The starting design is a 121-residue nanobody set against an SCP domain-containing protein from Roseateles. Nothing here has been assayed: the structures and all effects on binding are a model's predictions.

Target: MRSPMKRPHFFFSRARSAWRLLGRWSLVLPMAGLGLALAQAAEAGAAKSCPSEAELRAELARLNAFRALPQSCGAHRLPAAPALRWDARLEASALAFASELSHGDQISHRGLKGSSLRQRFHQSGYVMRRAGENLAAGQESLDEVLATWTLSASHCENLMQAEFIDAGLACVVGPGRYDRYWVLHLGRPVEP

Starting design: EVQLVESGGGVVQPGGSLRLSCAASGFTFRLVEMYWYRQAAGIERELIASIDTDGSAEYVDSVKGRFTISRDNSENTMYLQMNSLRAEDTGLYYCAADYDRGDKSVITAYWGQGTLVTVSS

Co-folded model of the target and the binder:
């Protein structure tokens, strides 16, 4: 865990009407401070987390709802695209790359040691006819990630490519400055 | 239009050699990484060798030391020299290349039709 909770919990409470209590408590109890030491569990911020694997898979339905209608990606009008299926190989490739990006604190379609999108798909066993990748970092929820991608012309165009039939989505919390790193892999296999 | 055409497949005895060729057209060959894949019956295609634009080659363990990938940029042709062939090397051999529109976020793979290599006594 690299960072505090998204919202610091402030149990500031403290000071207190101690005016009336100070003199009496201190003298009567050598341990008098104990009685007013509220165990302030000053809550450290909650640890940042990613959605569960089930939540990531469920997100496919929202992506498919978006693809089911014509969309404007910037100035480019695109027709509806077929539904995507969740693919375990693309899930694995997305997870591996999200982990790599988070540890390298980098957002790039080129891996830290030079890997290409083809090489990453191959490592998962996905023999592609077409491969696509959307990246995000810093977004705190699936809703925010999708909003970001659908409002970006290039990411939106990737989401709307009709040739893609498979998808995998991953999120990793890691030591990079953005906390959460998100990878969507889109694919069409050489033999569907 | 991109075209990849494999040739050089055939029937050979175990321990024999073959040289495969992949003739490429429709793109700037010298700027594109090239690949050989193999498909045995009933199995998905597997990557066996790759060669980058600078001639750097990589191999999977099962062919390392027996196969040599090379390229001739003046002829727009990639080669696979296969030595010490084994029965398990039998299959369709495909060459492949990627098309990338420059942003790296979408890659389209181009494939040849395949050339059959049969290793049997």
């Amino acid at each position: 865990m690299r960072s505090p909770m998204k919202r610091p919990h402030f149990f500031f409470s403290r000071a207190r009407s101690a005016w009336r209590l100070l003199g009496r408590w201190s003298l009567v109890l050598p341990m008098a401070g104990l009685g007013l030491a509220l165990a302030q569990a000053a809550e450290a911020g909650a640890a940042k987390s990613c959605p569960s694997e089930a939540e990531l898979r469920a997100e496919l339905a929202r992506l498919n709802a978006f693809r089911a209608l014509p969309q404007s990606c910037g100035a480019h009008r695109l027709p509806a695209a077929p539904a995507l299926r969740w693919d375990a190989r693309l899930e694995a490739s997305a997870l591996a790359f999200a982990s790599e990006l988070s540890h390298g604190d980098q957002i790039s379609h080129r891996g830290l040691k030079g890997s290409s999108l083809r090489q990453r798909f191959h490592q998962s066993g996905y023999v592609m006819r077409r491969a696509g990748e959307n990246l995000a970092a810093g977004q705190e929820s699936l809703d925010e990630v999708l909003a970001t991608w659908t409002l970006s012309a290039s990411h939106c165009e990737n989401l709307m490519q009709a040739e893609f039939i498979d998808a995998g989505l991953a999120c990793v919390v890691g030591p990079g400055r953005y906390d959460r790193y998100w990878v969507l892999h889109l694919g069409r296999p050489v033999e569907p | 239009e991109v075209q990849l055409v494999e040739s050089g497949g055939g029937v050979v005895q175990p321990g024999g050699s073959l040289r495969l060729s992949c003739a490429a057209s429709g793109f700037t060959f010298r700027l594109v990484e090239m690949y050989w894949y193999r498909q045995a019956a009933g199995i998905e295609r597997e990557l066996i060798a790759s060669i980058d634009t600078d001639g750097s080659a990589e191999y999977v363990d099962s062919v390392k030391g027996r196969f040599t990938i090379s390229r001739d940029n003046s002829e727009n042709t990639m080669y696979l020299q296969m030595n010490s062939l084994r029965a398990e090397d039998t299959g369709l051999y495909y060459c492949a290349a990627d098309y990338d529109r420059g942003d790296k976020s979408v890659i389209t793979a181009y494939w040849g039709q395949g050339t059959l290599v049969t290793v049997s006594s």

Numbering is sequential along each chain and follows no antibody scheme. The binder's CDR3 lies alongside a target strand, with S105, I107 and A109 forming main-chain hydrogen bonds to target E133, A131 and R129, respectively. Binder Y35, Y37 and D98 surround R118 on a target helix. From the framework, W111 rests on target V127 and V190, L47 meets target H122, and E44 and R45 form salt bridges with target R89 and E191. Each trial modifies the best design so far, called the template.

## Trial 1: Position 109

Against the template, A109->W is predicted to leave a far poorer binder. The alanine fits against target M128 and R129 while pairing with the strand. With tryptophan, no reliable pose emerges, which suggests that the indole ring is too large for this site.

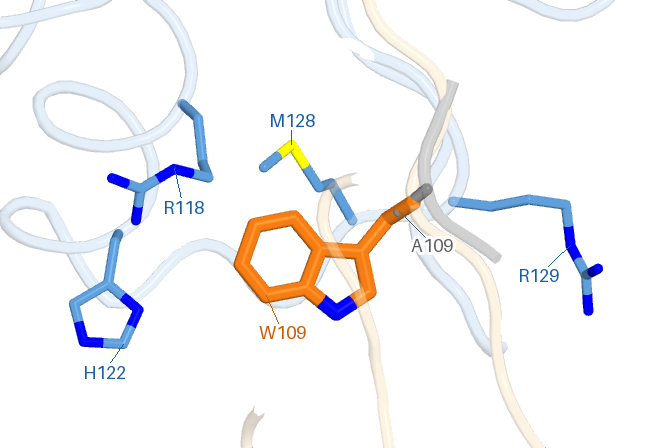
A109->W beside target R118, H122, M128 and R129, with the old side chain gray, the new one orange and the target blue. Each close-up shows one of several predicted models, with close polar atoms joined by dashes; the description keeps to bonds found in a majority of the models.

## Trial 2: Positions 33 and 103

E33->S with D103->E is a predicted loss for binding. In CDR1, E33 grazes target Q119, whereas serine holds no lasting contact. In CDR3, D103 brushes target H109, and the longer glutamate also just reaches target R110. Such marginal contacts do not explain the loss.

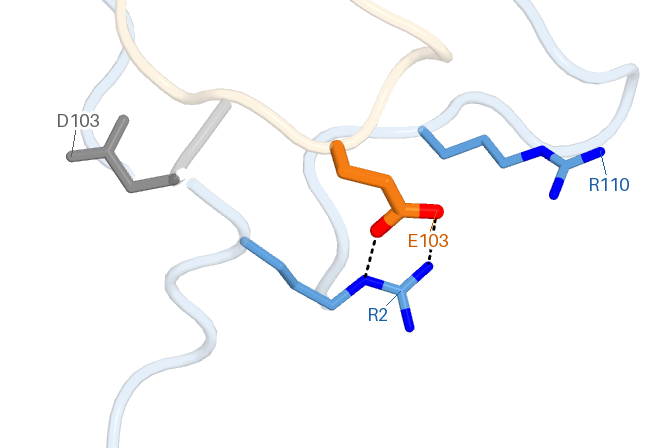
D103->E near target R2 and R110, with the old binder superposed on the new pose.

## Trial 3: Positions 33 and 104

E33->H with K104->L makes for a better binder in the model. Histidine has no stable partner, and leucine skims target H109 and L117 as lysine does. Elsewhere, binder Y35 and D100 gain hydrogen bonds to target R118 and S116, although other contacts lapse, including those of binder S105 with target N158 and binder V106 with target R130. The benefit may be indirect and cannot be assigned to either replacement. Both enter the template.

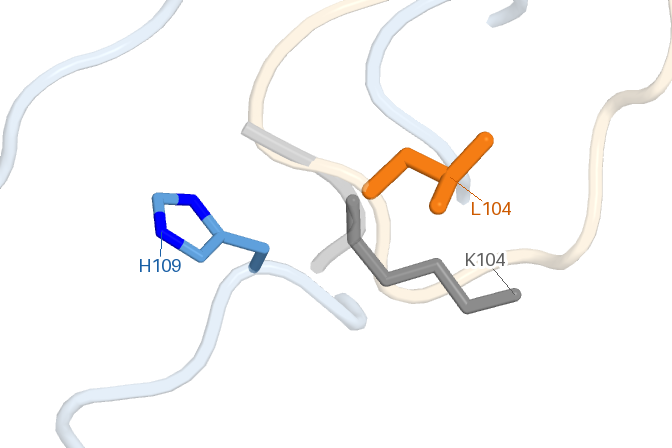
K104->L beside target H109.

## Trial 4: Serine at 104

After L104->S, the computed affinity is lower. Both side chains lie at the fringe of target H109 and L117, and the only addition is binder R45 resting on target V127. The contacts offer no clear cause, and leucine stays.

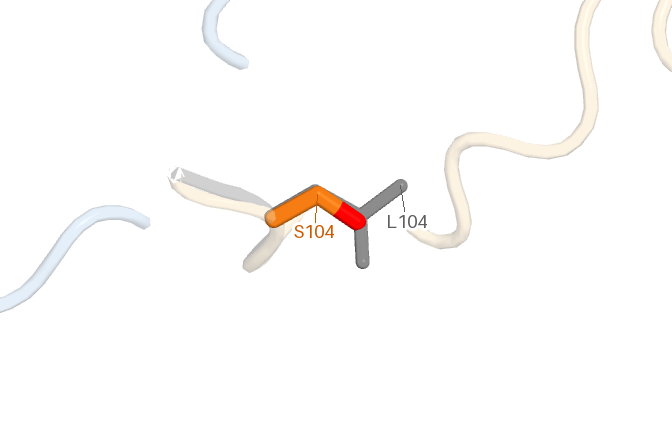
L104->S, with no target residue near enough to draw.

## Trial 5: Glutamate at 104

For L104->E, the predicted binding outlook is positive. Glutamate remains peripheral, like leucine, but binder S105 regains its hydrogen bond to target N158, and binder V106 again leans on target R130. A negative charge may suit this arginine-rich surface even without a direct salt bridge. E104 is carried forward.

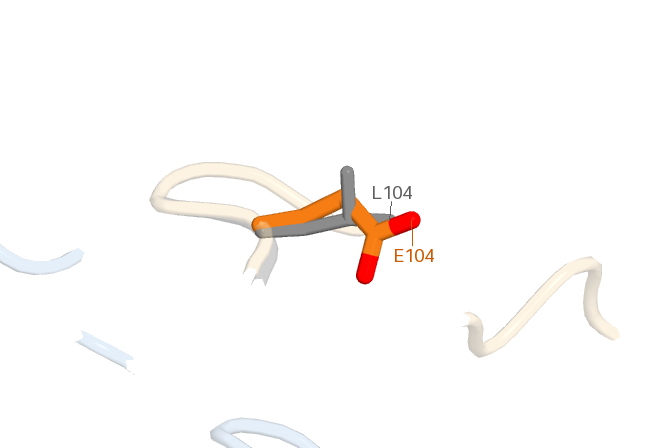
L104->E, with no target residue within drawing range.

## Trial 6: Glutamate at 109

The expected consequence of A109->E is weakened binding. Glutamate keeps the main-chain pairing and adds a salt bridge to target R118 and a hydrogen bond to target H122. However, the pose shifts: binder Y35 leaves R118 for H122, and binder L47 loses its hold on H122. The new interactions appear not to repay this rearrangement, so alanine remains.

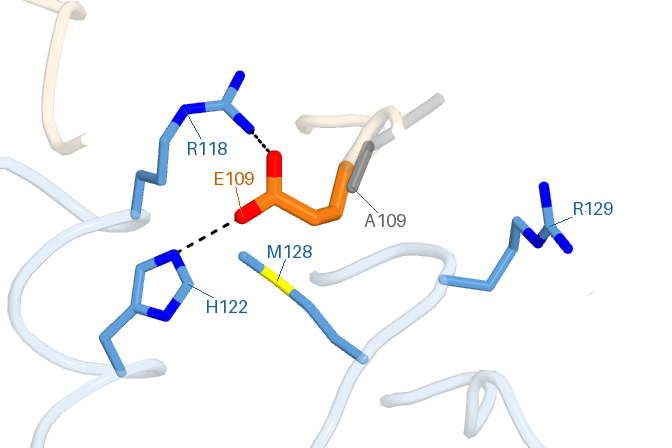
A109->E among target R118, H122, M128 and R129.

## Trial 7: Positions 98, 104 and 107

Together, D98->Y, E104->L and I107->V are predicted to leave a much poorer binder than the template. Tyrosine lies against target R118 and M128 but forfeits the aspartate's salt bridge to R118. Valine keeps the strand pairing and target L117, while exchanging contact with R118 for M128. Leucine, still peripheral, reverses trial 5. Depriving R118 of its counter-charge is a plausible cost, though it is not isolated here.

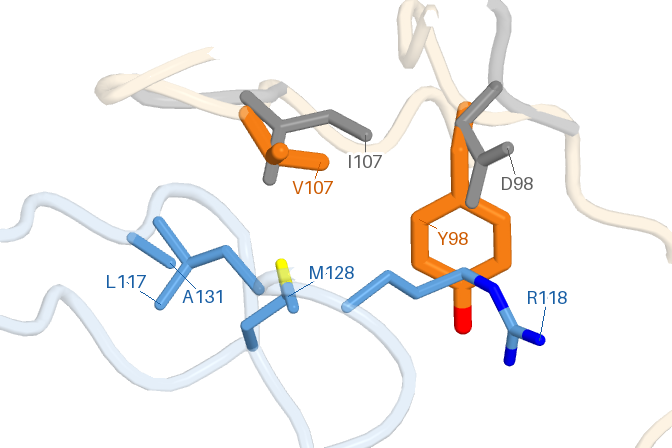
I107->V and D98->Y with target L117, R118, M128 and A131.

## Trial 8: Positions 105, 106 and 108

The combination of S105->Q, V106->Q and T108->E is a modelled loss for binding. Q105 keeps the strand pairing but bonds to target N158 through backbone. Where valine simply rests on target R130, Q106 hydrogen bonds to target R130, N158 and Q161, and E108 turns threonine's hydrogen bond with R130 into a salt bridge. Desolvating and ordering these long polar side chains may cost more than their bonds return.

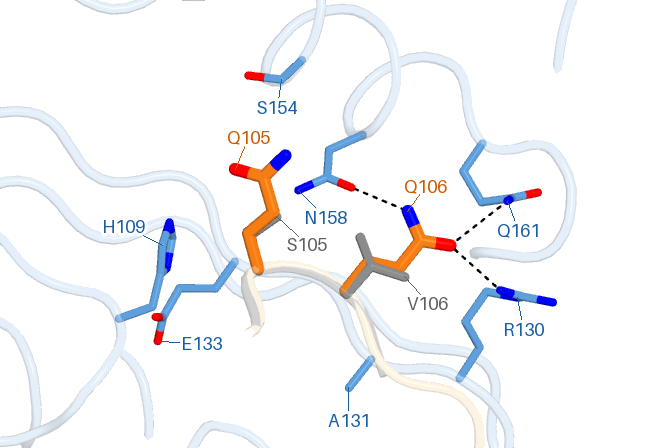
S105->Q and V106->Q with target residues including H109, R130, E133, N158 and Q161.

## Trial 9: Positions 102 and 105

G102->Y with S105->V makes for a far worse binder in the prediction. In the template, glycine passes lightly by target H109, R110, S115 and S116, while serine engages target H109, E133 and N158. The variant cannot be placed with confidence, so crowding of the loop is only a possible explanation.

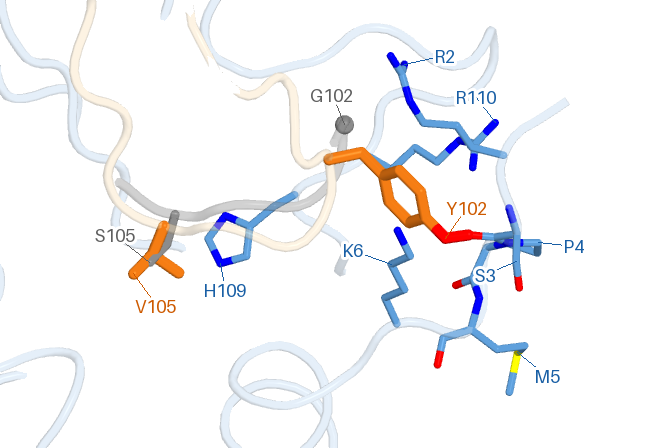
S105->V and G102->Y with target R2 through K6, H109 and R110.

## Trial 10: Position 35

After Y35->S, the predicted affinity is lower. The CDR1 tyrosine both lies against target R118 and hydrogen bonds to it, whereas serine only grazes target H122. Binder H33 takes over both roles at R118, but binder D100 and R101 lose their hydrogen bonds to target S116 and R110. The compensation seems incomplete, and the template is unchanged.

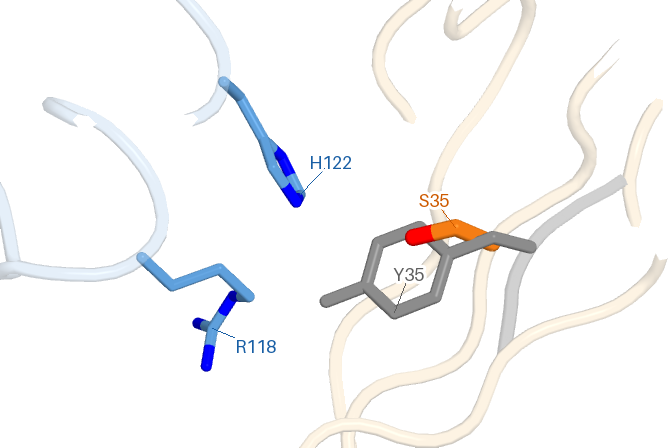
Y35->S beside target R118 and H122.

## Trial 11: Positions 35, 96 and 99

For Y35->S with A96->Y and Y99->K, the computed binding outlook is positive. Binder H33 again replaces Y35 at target R118, and binder D100 trades its bond to target S116 for a backbone hydrogen bond with R118. Unlike alanine, Y96 just reaches target R118 and M128, while neither residue at 99 holds a contact. Since Y35->S alone is unfavorable, one or both companions make the difference, perhaps because Y96 fills space vacated by the old ring. All three join the template.

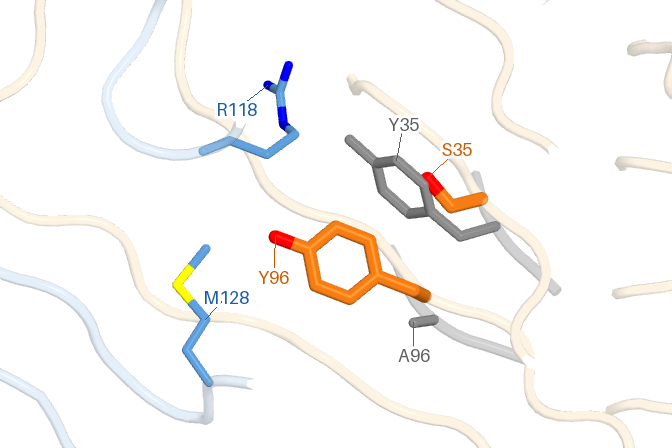
Y35->S and A96->Y beside target R118 and M128.

## Trial 12: Positions 100, 102 and 106

The predicted consequence of D100->N, G102->Y and V106->Q is greatly weakened binding. N100 loses the backbone bond with target R118, and Y102 lies by target E157 and N158, away from glycine's neighbors. Q106 hydrogen bonds to target R130 and N158, but binder T108 releases R130. Binder R101 also leaves target R110 and approaches the like-charged R130. The loop appears to rearrange unfavorably, despite a new salt bridge from binder E104 to R110.

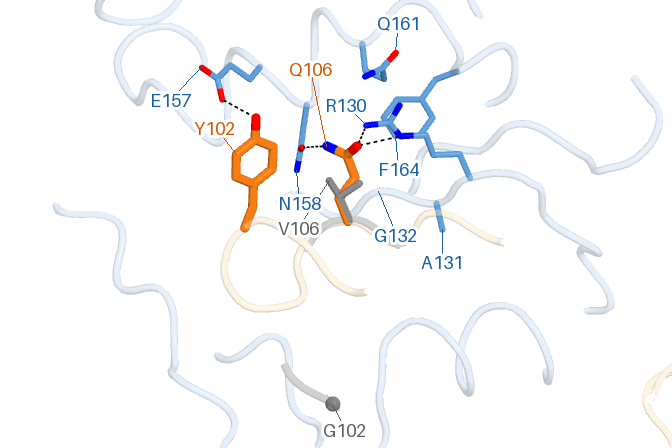
V106->Q and G102->Y with target residues including R130, E157, N158 and F164.

## Trial 13: Position 102

Against the template, G102->V is predicted to give a far poorer binder. Valine loses glycine's light contacts, and the backbone hydrogen bonds of binder D100 and R101 with target R118 and R110 disappear, although D100 gains a salt bridge to R118. Glycine probably permits a close approach or backbone turn that a side chain obstructs.

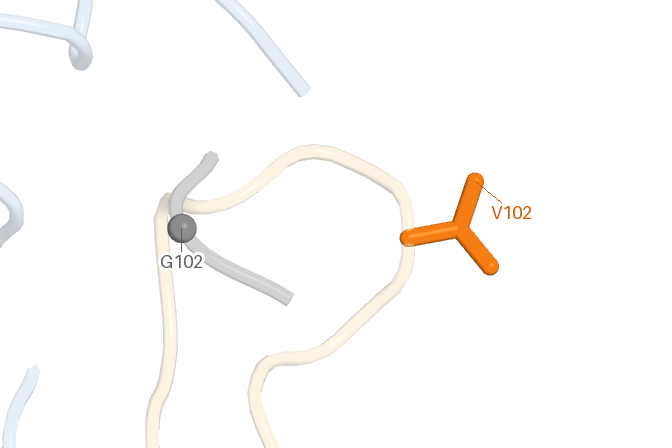
G102->V, with the old binder superposed on the new pose and no target residue near enough to draw.

## Trial 14: Glutamate at 102, leucine at 105

G102->E with S105->L is an expected loss for binding. Glutamate forms a salt bridge with target R110, and leucine keeps the strand pairing while touching target H109 and S154. Yet binder D100 and R101 lose the same backbone bonds as in trial 13, again pointing to a need for glycine. The new contacts may soften the penalty.

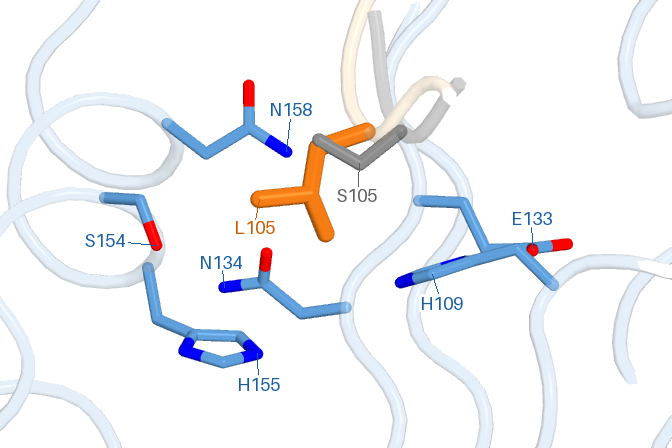
S105->L among target H109, E133, N134, S154, H155 and N158.

## Trial 15: Position 96

Y96->N makes for a much worse binder in the model. Tyrosine only skims target R118 and M128, and asparagine has no persistent contact, a difference too small to explain the result by itself. The ring may instead support the binder's own surface next to R118.

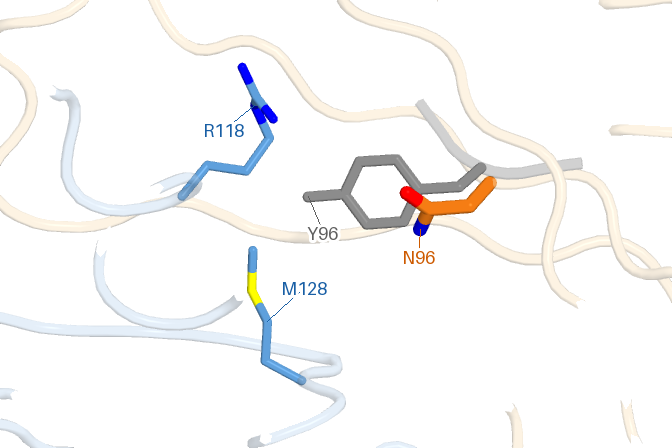
Y96->N beside target R118 and M128.

## Trial 16: Position 105

After S105->A, the predicted affinity is about the same. Alanine gives up the hydrogen bond to target N158 but still touches target H109 and pairs with the backbone of target E133. The hydroxyl therefore seems dispensable, though the template keeps serine.

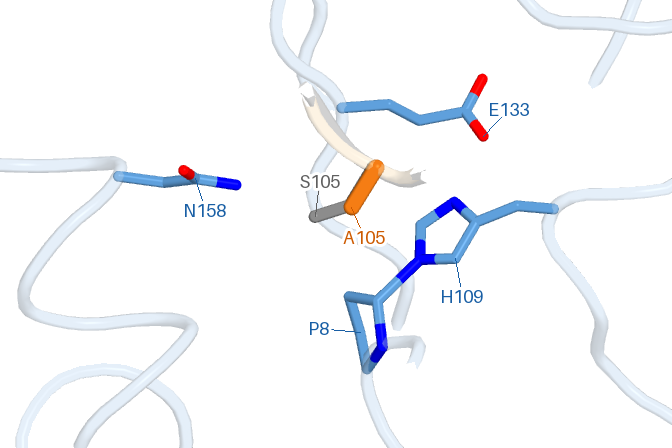
S105->A with target P8, H109, E133 and N158.

## The resulting design

The best design is that of trial 11, which carries E33->H, Y35->S, A96->Y, Y99->K and K104->E relative to the start. It is predicted to bind far better, with a confidently modelled interface.

Final design: EVQLVESGGGVVQPGGSLRLSCAASGFTFRLVHMSWYRQAAGIERELIASIDTDGSAEYVDSVKGRFTISRDNSENTMYLQMNSLRAEDTGLYYCYADKDRGDESVITAYWGQGTLVTVSS

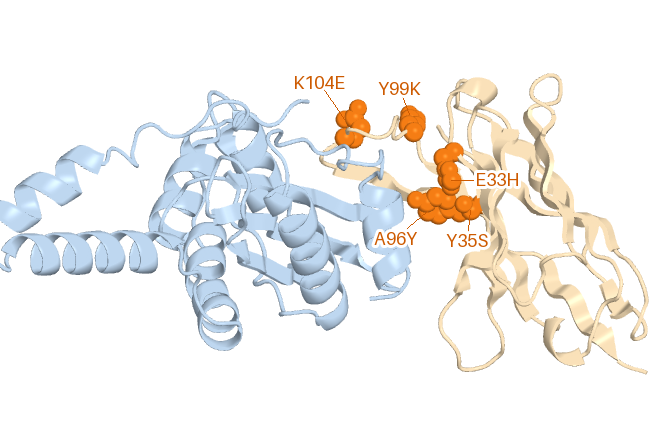
The final complex, with the target pale blue, the binder pale orange and side chains that differ from the start as orange spheres.

The predictions favor a CDR3 that pairs with the target strand from R129 to E133. This segment of the binder does best with serine or alanine at 105, hydrophobic V106 and I107, T108 bonded to target R130, and a small alanine at 109. Glycine is preferred at 102, and glutamate at 104. Target R118 is best served by binder H33, the charge of D98 and a backbone bond with D100, with aromatic Y96 nearby when position 35 is serine. Framework Y37, E44, R45, L47 and W111 complete the interface, though their alternatives are untested.

The predictions disfavor larger residues at binder 109, a side chain at 102, and removal of the ring at 35 or 96 without compensation. They also caution against adding long polar side chains along the paired strand, where extra hydrogen bonds and salt bridges accompany weaker computed binding.